# Substitutions in a nanobody modelled against a PqqD family protein

Target, a PqqD family protein from Phyllobacteriaceae: MESNKYECVYRLANKDVASEEFDGEFVVLDLNNGRYYSMDGSAAIVWKALTEGSSPNHLAAACEDAGHFVPETIYGFCDQLESYGLLVPTTDRSDIALPLALAQAIRSKQLPPETTMFDDLAELMMADPIHEVDEAEGWPVRKPVPNGAAD

Starting nanobody: QVQLVESGGGLVQPGGSLRLSCAASGFILKILEWAWFRQAPGKEREGVSWLNVDDGSTTYVDSVKDRFTISRHNANNTVYLQMNMLKPEDTAIYYCAARALVPAGRPVTPEHYWGQGTQVTVSS

Here is the predicted structure of the unmutated complex.
Amino acid sequence: MESNKYECVYRLANKDVASEEFDGEFVVLDLNNGRYYSMDGSAAIVWKALTEGSSPNHLAAACEDAGHFVPETIYGFCDQLESYGLLVPTTDRSDIALPLALAQAIRSKQLPPETTMFDDLAELMMADPIHEVDEAEGWPVRKPVPNGAAD
Amino acid sequence: QVQLVESGGGLVQPGGSLRLSCAASGFILKILEWAWFRQAPGKEREGVSWLNVDDGSTTYVDSVKDRFTISRHNANNTVYLQMNMLKPEDTAIYYCAARALVPAGRPVTPEHYWGQGTQVTVSS
């Protein structure tokens, strides 16, 4: 059991992992392997808490009092995020208590945290390049360059 | 909400130089491509330069080749256009554009964004 890491601050695993919040949910890209992850409900709360400097122990303590799932579920999810290469523990102990709003939010969730994984990131990165937008969107439409033109 | 904000425009004499900047802000997962466009008085908006973030490749319209250089700074989501040997024909409103992955749609989608433009005037 690696309980010492569960008292520490976590961070994004490297510069090629990106995260953004939208409408209370998170999307996380992993450019290293072309995967991205959707996190809602309790997963979004855990992700937000960890990236804001709270530790797994802070989250587990919030669930221990009045949550709908056991603290081991929190530790298992944090280990899963680490195994995916999304987050890593640092050596810095966290002294950032879980904000009351996040503690109340995680206690209200009936379902344990989990991610939805997608593996089509490369296709998205290639789609809809700038030079193909039309004039109505404020972008000039590029004229086609003849390929293998007879003349 | 994603915003692109240009800066660095102004009045310059023929042969002079200007450096345009454009900073992107908002809920952006990754910038995929940067571009600069311009619109001269009485003319249609035209592409000037493009930068692919993944492989670093750059493209320029023929009229600005060897005079303009597009570049970027990843840490602050900023693109630049260095404009040298400016000519009266370069007078235009210059627009910054980006293609970016944002957390919307399914649950990630590529979207196009553009700025409001910055005026460049080349006059003696």

In the starting model, CDR1 and CDR3 cover a largely hydrophobic target surface formed by strand residues F22, V27, L29 and Y36 and helical residues L124 and M125. The adjoining target loop, including D128, I130 and W139, lies against the nanobody's CDRs and framework.

All structures and binding effects come from computation, not experiment. Numbering is sequential along each chain rather than by an antibody scheme. Each mutant is built on and compared with the template, the best design so far, and residues belong to the nanobody unless assigned to the target.

## 1. G26P/L101I

G26 in CDR1 grazes target E20, and L101 in CDR3 packs against target L124. The predicted outcome of G26P/L101I for engagement of the target is a large loss. No reliable pose emerges. Proline restricts the backbone and isoleucine branches close to it, so either could distort its loop.

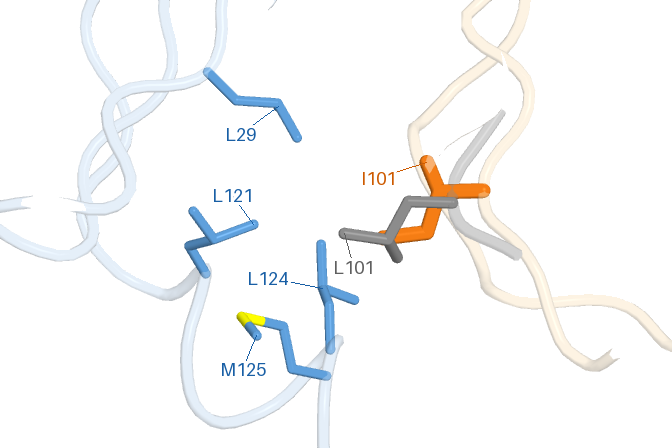
L101I, overlaid on the template's pose, near target L121, L124 and M125, with the old side chain gray, the new one orange and target residues blue. Only one of the repeated predictions is pictured each time, with dashes for its possible hydrogen bonds; the text counts only contacts that most of the models share.

## 2. G26Y/R99K

G26 lies at the edge of the site, while R99 in CDR3 hydrogen-bonds to the backbone of target M125 and A127 and packs against target P129 and I130. As a result of G26Y/R99K, predicted affinity decreases sharply. The complex cannot be modelled with confidence. Position 26 may need glycine's flexibility, or lysine may replace arginine's branched hydrogen-bonding group poorly.

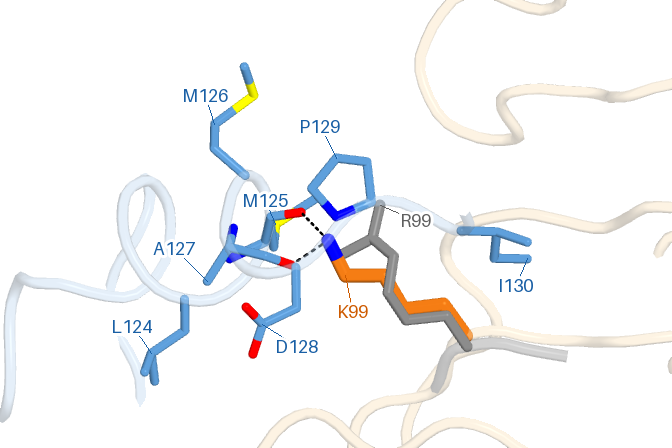
R99K beside target M125, A127, P129 and I130.

## 3. R106G/H112Y

In CDR3, R106 brushes target Y36, while H112 hydrogen-bonds to the target D128 backbone and contacts target I130 and W139. R106G/H112Y is predicted to bind much worse. Its placement is uncertain. Tyrosine may be too large for the histidine's niche, and glycine may loosen the loop.

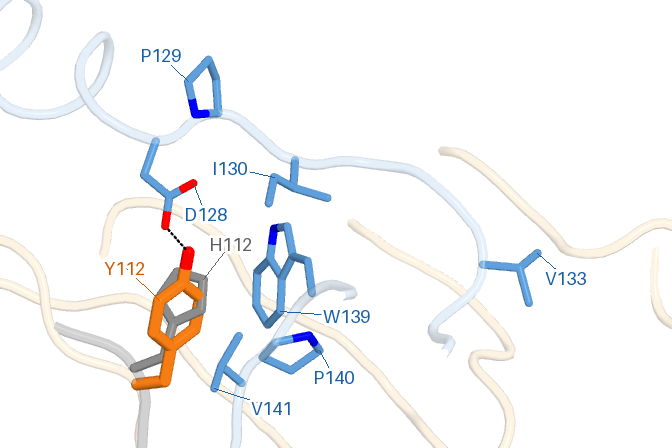
H112Y with target D128, I130 and W139.

## 4. K30R/L32H

CDR1 residues K30 and L32 both rest on target M125, and K30 also reaches target L31. Applied to this binder, K30R/L32H is predicted to be strongly detrimental. No dependable pose is found. A polar histidine and a broader charged group plausibly suit this greasy patch poorly.

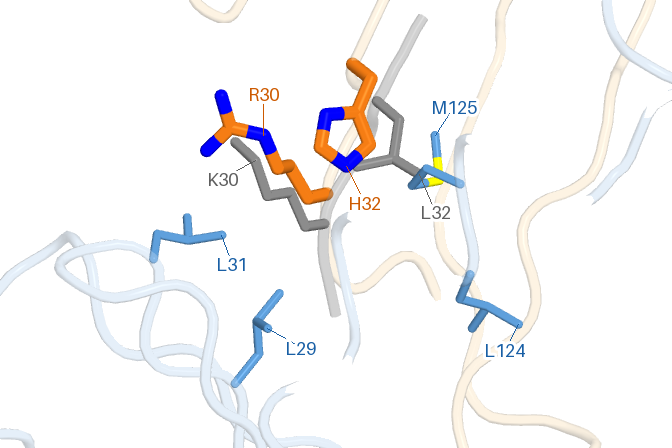
K30R/L32H near target L31 and M125.

## 5. R99K/P103A

R99 grips the target backbone at M125 and A127, and P103 in CDR3 lies on target F22 and V27. The computed outcome of R99K/P103A is a loss.

Lysine keeps the backbone hydrogen bonds, but A103 no longer reaches target V27, and L101 and V108 leave target L124. Thinner hydrophobic packing may explain the decline. Because R99K is compatible with a pose here, G26Y becomes the likelier source of disruption in mutant 2.

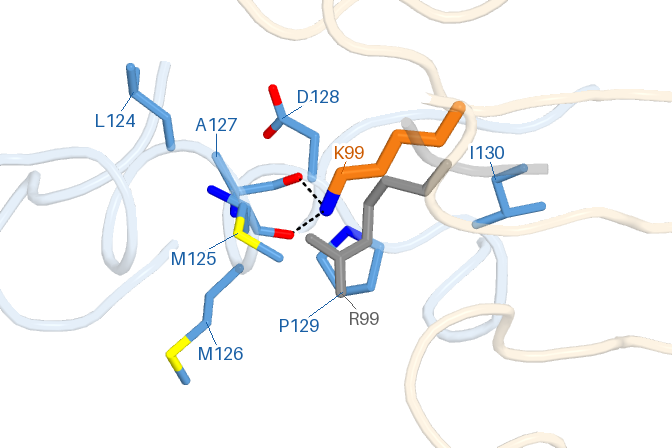
R99K alongside target M125, A127, D128 and I130.

## 6. R99Y/V108A

R99 bonds to the target backbone, while V108 in CDR3 sits among target V27, L29, Y36 and L124. With R99Y/V108A, expected affinity falls steeply. The model settles on no clear pose. Tyrosine probably cannot reproduce arginine's hydrogen bonds, and alanine would underfill the hydrophobic site.

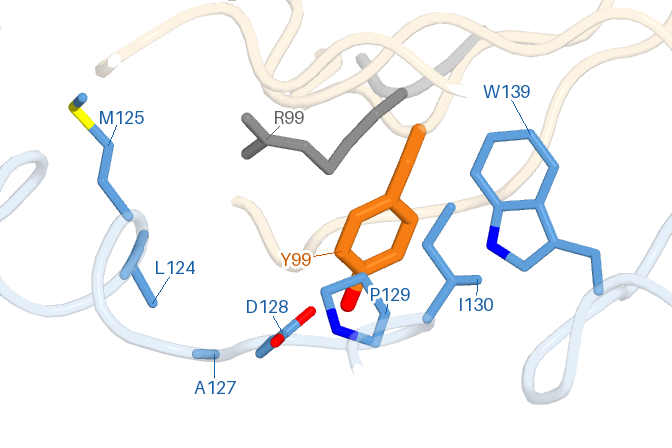
R99Y against target M125, A127 and I130.

## 7. F27R/P103K

F27 in CDR1 packs against target E20, and P103 against target F22 and V27. For F27R/P103K, the prediction is better binding, and this mutant becomes the template.

R27 retains the contact with target E20, adds target F22 and hydrogen-bonds to the target E21 backbone. K103 stays on target F22 and forms a salt bridge with target E25. Long, basic side chains seem suited to this acidic rim around an aromatic ring, although neither substitution is tested alone.

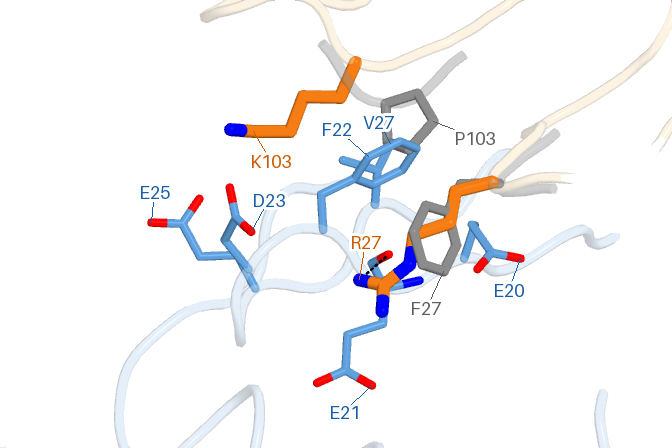
F27R/P103K among target E20, E21, F22 and E25.

## 8. K103F/H112A

K103 pairs with target E25, and H112 hydrogen-bonds to both the backbone and side chain of target D128. K103F/H112A is predicted to be highly unfavorable for binding. It yields no trustworthy pose. Neither new side chain can form those polar interactions, so their combined removal is a plausible cause.

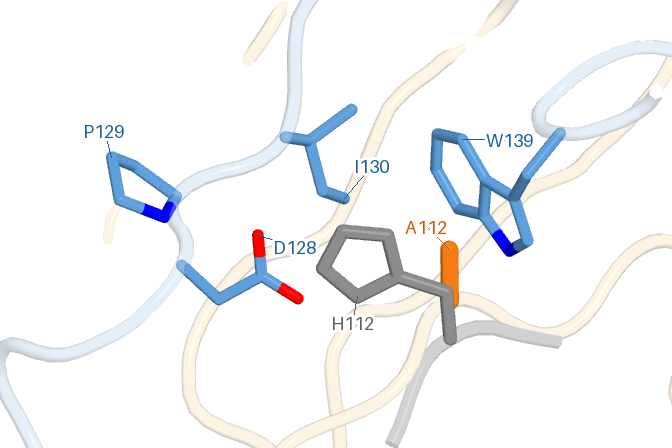
H112A, overlaid on the template's pose, near target D128, I130 and W139.

## 9. E33L/V102Y

E33 in CDR1 packs against target I130 and hydrogen-bonds to its backbone, whereas V102 in CDR3 makes no consistent target contact. The modelled outcome of E33L/V102Y is a large loss, with no well-defined complex. Leucine's side chain cannot hydrogen-bond, though a bulky tyrosine could also disturb CDR3.

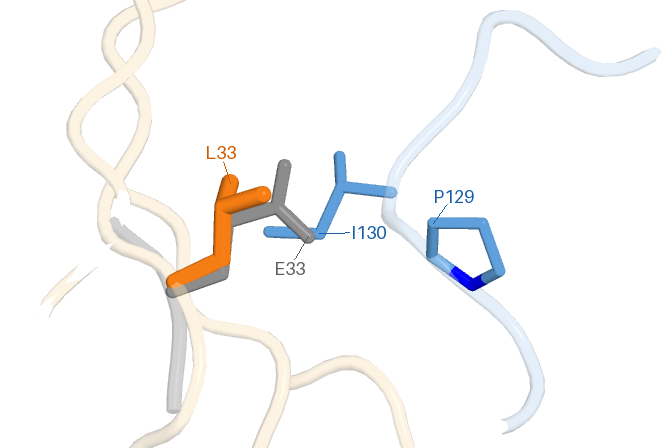
E33L, overlaid on the template's pose, beside target P129 and I130.

## 10. L32Y/P107V

L32 contacts target M125, and P107 in CDR3 contacts target Y36. Following L32Y/P107V, computed affinity decreases.

Y32 remains on target M125 and V107 meets target F118, but the nanobody shifts. E33, A35 and R99 gain contact with target W139, while E33 loses its hold on target I130. The larger ring at position 32 may force this rearrangement.

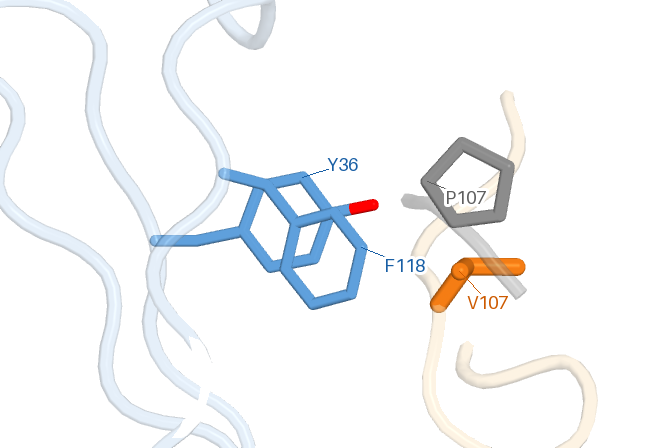
P107V with target Y36 and F118.

## 11. K103M/Y113V

K103 touches target F22 and pairs with target E25, while Y113 in CDR3 only skims target W139. K103M/Y113V is expected to bind worse.

M103 packs against target F22 and V27 but cannot form the salt bridge, and V113 makes no lasting contact. L29 also slips off target F22. Either the missing charge or reduced support for CDR3 from position 113 could contribute.

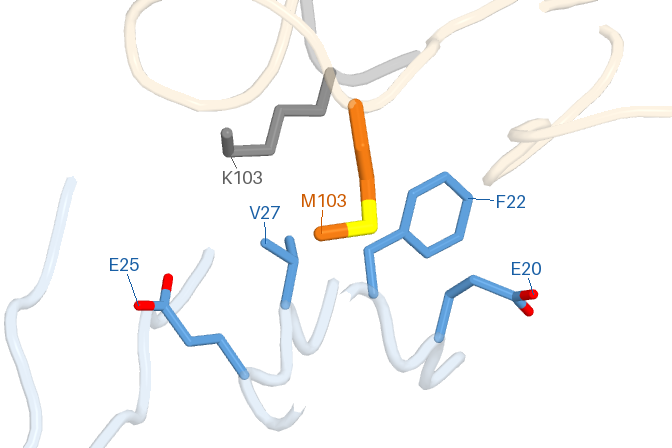
K103M near target F22, E25 and V27.

## 12. E33D/V108P

E33 bonds to the target I130 backbone, and V108 packs against target Y36 and L124. In this template, E33D/V108P is predicted to be severely detrimental. The binding mode is unresolved. Aspartate keeps the charge but may be too short, while proline removes a backbone NH and constrains the loop.

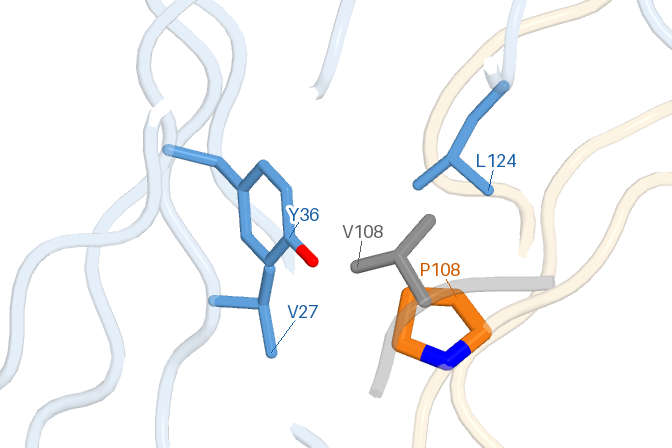
V108P, overlaid on the template's pose, with target V27, Y36 and L124.

## 13. V108Y/Y113L

V108 nestles against target Y36 and L124, and Y113 lies at the margin of target W139. The expected outcome of V108Y/Y113L is a large loss, without a credible pose. Tyrosine may overfill a site that fits valine. Alanine, proline and tyrosine at 108 all accompany large predicted losses, though always with a second substitution.

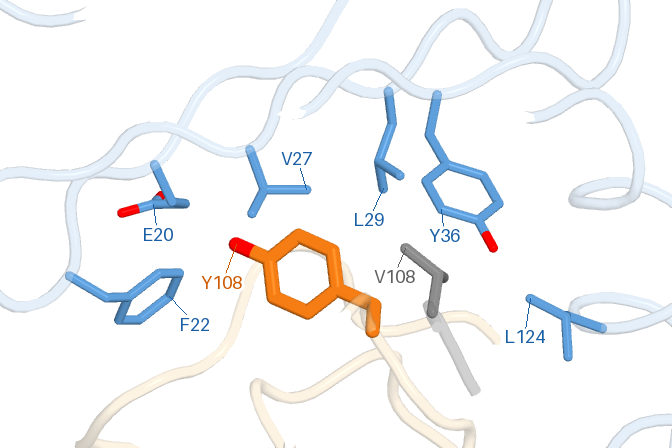
V108Y among target V27, L29, Y36 and L124.

## 14. I28V/L29F

In CDR1, I28 makes a glancing contact with target E20, and L29 packs against target E20, F22, V27 and L29. As a result of I28V/L29F, predicted affinity decreases.

Both positions keep their partners, yet L101 and V108 lose target L124 and the K103 salt bridge breaks. The larger phenylalanine may push CDR3 out of place.

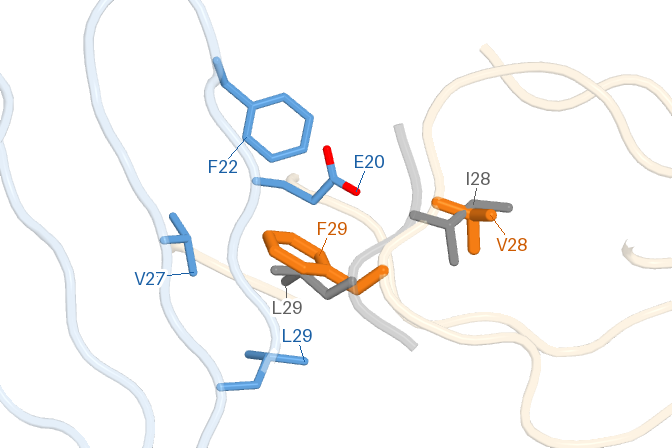
I28V/L29F beside target E20, F22, V27 and L29.

## 15. K30L/P107V

K30 lies on target L31 and M125, and P107 on target Y36. K30L/P107V is predicted to bind better and is carried forward as the template.

L30 keeps both partners and adds target L29, so an uncharged side chain appears to suit this patch. V107 moves to target F118, R106 hydrogen-bonds to target T116, and the V108 backbone bonds to target Y36. Replacing proline may let CDR3 settle against the strands. P107V also occurs in mutant 10, which points to L32Y as the liability there.

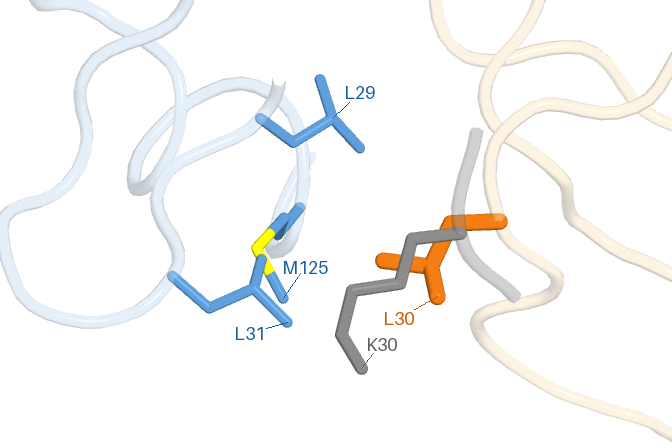
K30L with target L29, L31 and M125.

## 16. L29V/P110M

L29 contacts target E20, F22 and V27, while P110 in CDR3 only just reaches target L124, A127 and D128. Applied to this binder, L29V/P110M is predicted to be beneficial, and it becomes the template.

V29 trades target E20 for target L29, giving it more hydrophobic surroundings, although L30 loses target L31. M110 packs against the residues that proline only grazed, probably because its long, flexible side chain spans the gap. The gain cannot be assigned to either substitution alone.

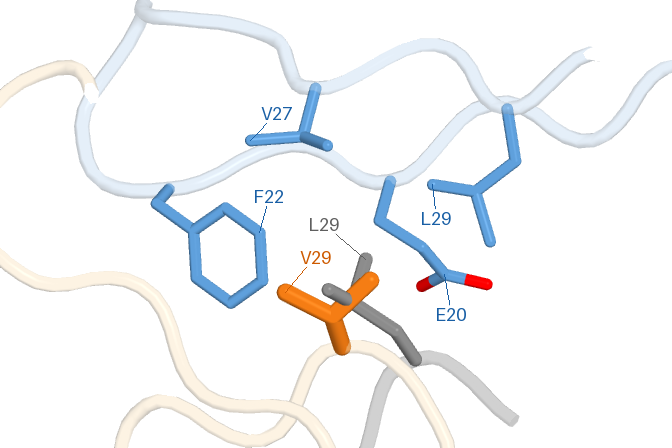
L29V near target F22, V27 and L29.

## 17. K103E/V107I

K103 packs against target F22 and V27 and pairs with target E25, and V107 touches target F118. The predicted outcome of K103E/V107I is essentially no change, and the template is retained.

I107 stays on target F118, while E103 keeps only target F22. The contacts do not explain why charge reversal costs so little. The salt bridge may be dispensable here, or isoleucine may compensate.

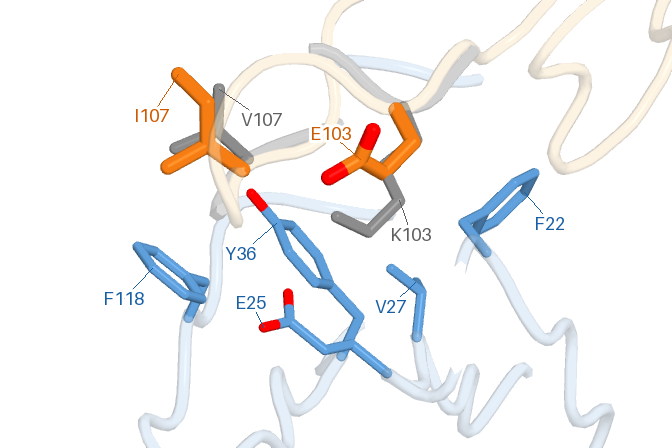
K103E/V107I with target F22, E25 and F118.

## Final design and target preferences

The best design overall is mutant 16, which carries F27R/L29V/K30L/P103K/P107V/P110M. It has a confidently modelled interface and is predicted to bind far better than the starting nanobody.

Final sequence: QVQLVESGGGLVQPGGSLRLSCAASGRIVLILEWAWFRQAPGKEREGVSWLNVDDGSTTYVDSVKDRFTISRHNANNTVYLQMNMLKPEDTAIYYCAARALVKAGRVVTMEHYWGQGTQVTVSS

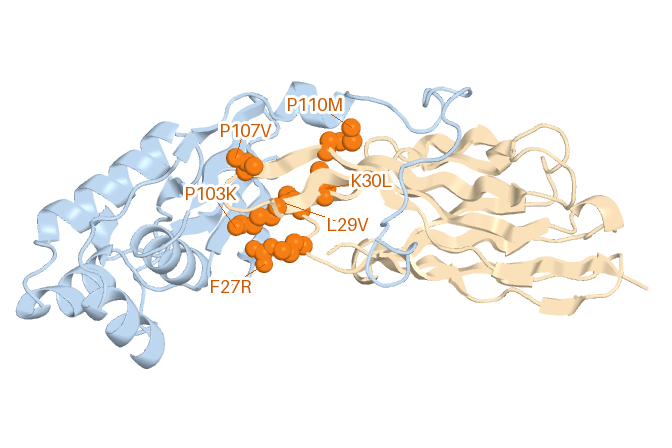
The final complex, with the target pale blue, the nanobody pale orange and side chains that differ from the start as orange spheres.

The predictions favor aliphatic side chains on the target's hydrophobic face: V29 on target F22, V27 and L29, L32 on target M125, and V107 on target F118. L101, V108 and the longer M110 converge on target L124, and leucine is favored at 30.

Along the target loop, they favor keeping the backbone hydrogen bonds from R99 to target M125 and A127, H112 to target D128, and E33 to target I130. Framework residues F37, W50 and W114 supply aromatic packing around target I130 and W139. At the acidic rim, R27, K103 and R106 pair with target D23, E25 and D40 respectively, although positive charge at 103 appears optional.

Since every mutant carries two substitutions, individual preferences remain inferences. On that basis, the predictions disfavor rings at 29, 32 and 108, replacing G26 or Y113, shrinking V108, and altering the polar side chains at 33, 99 and 112.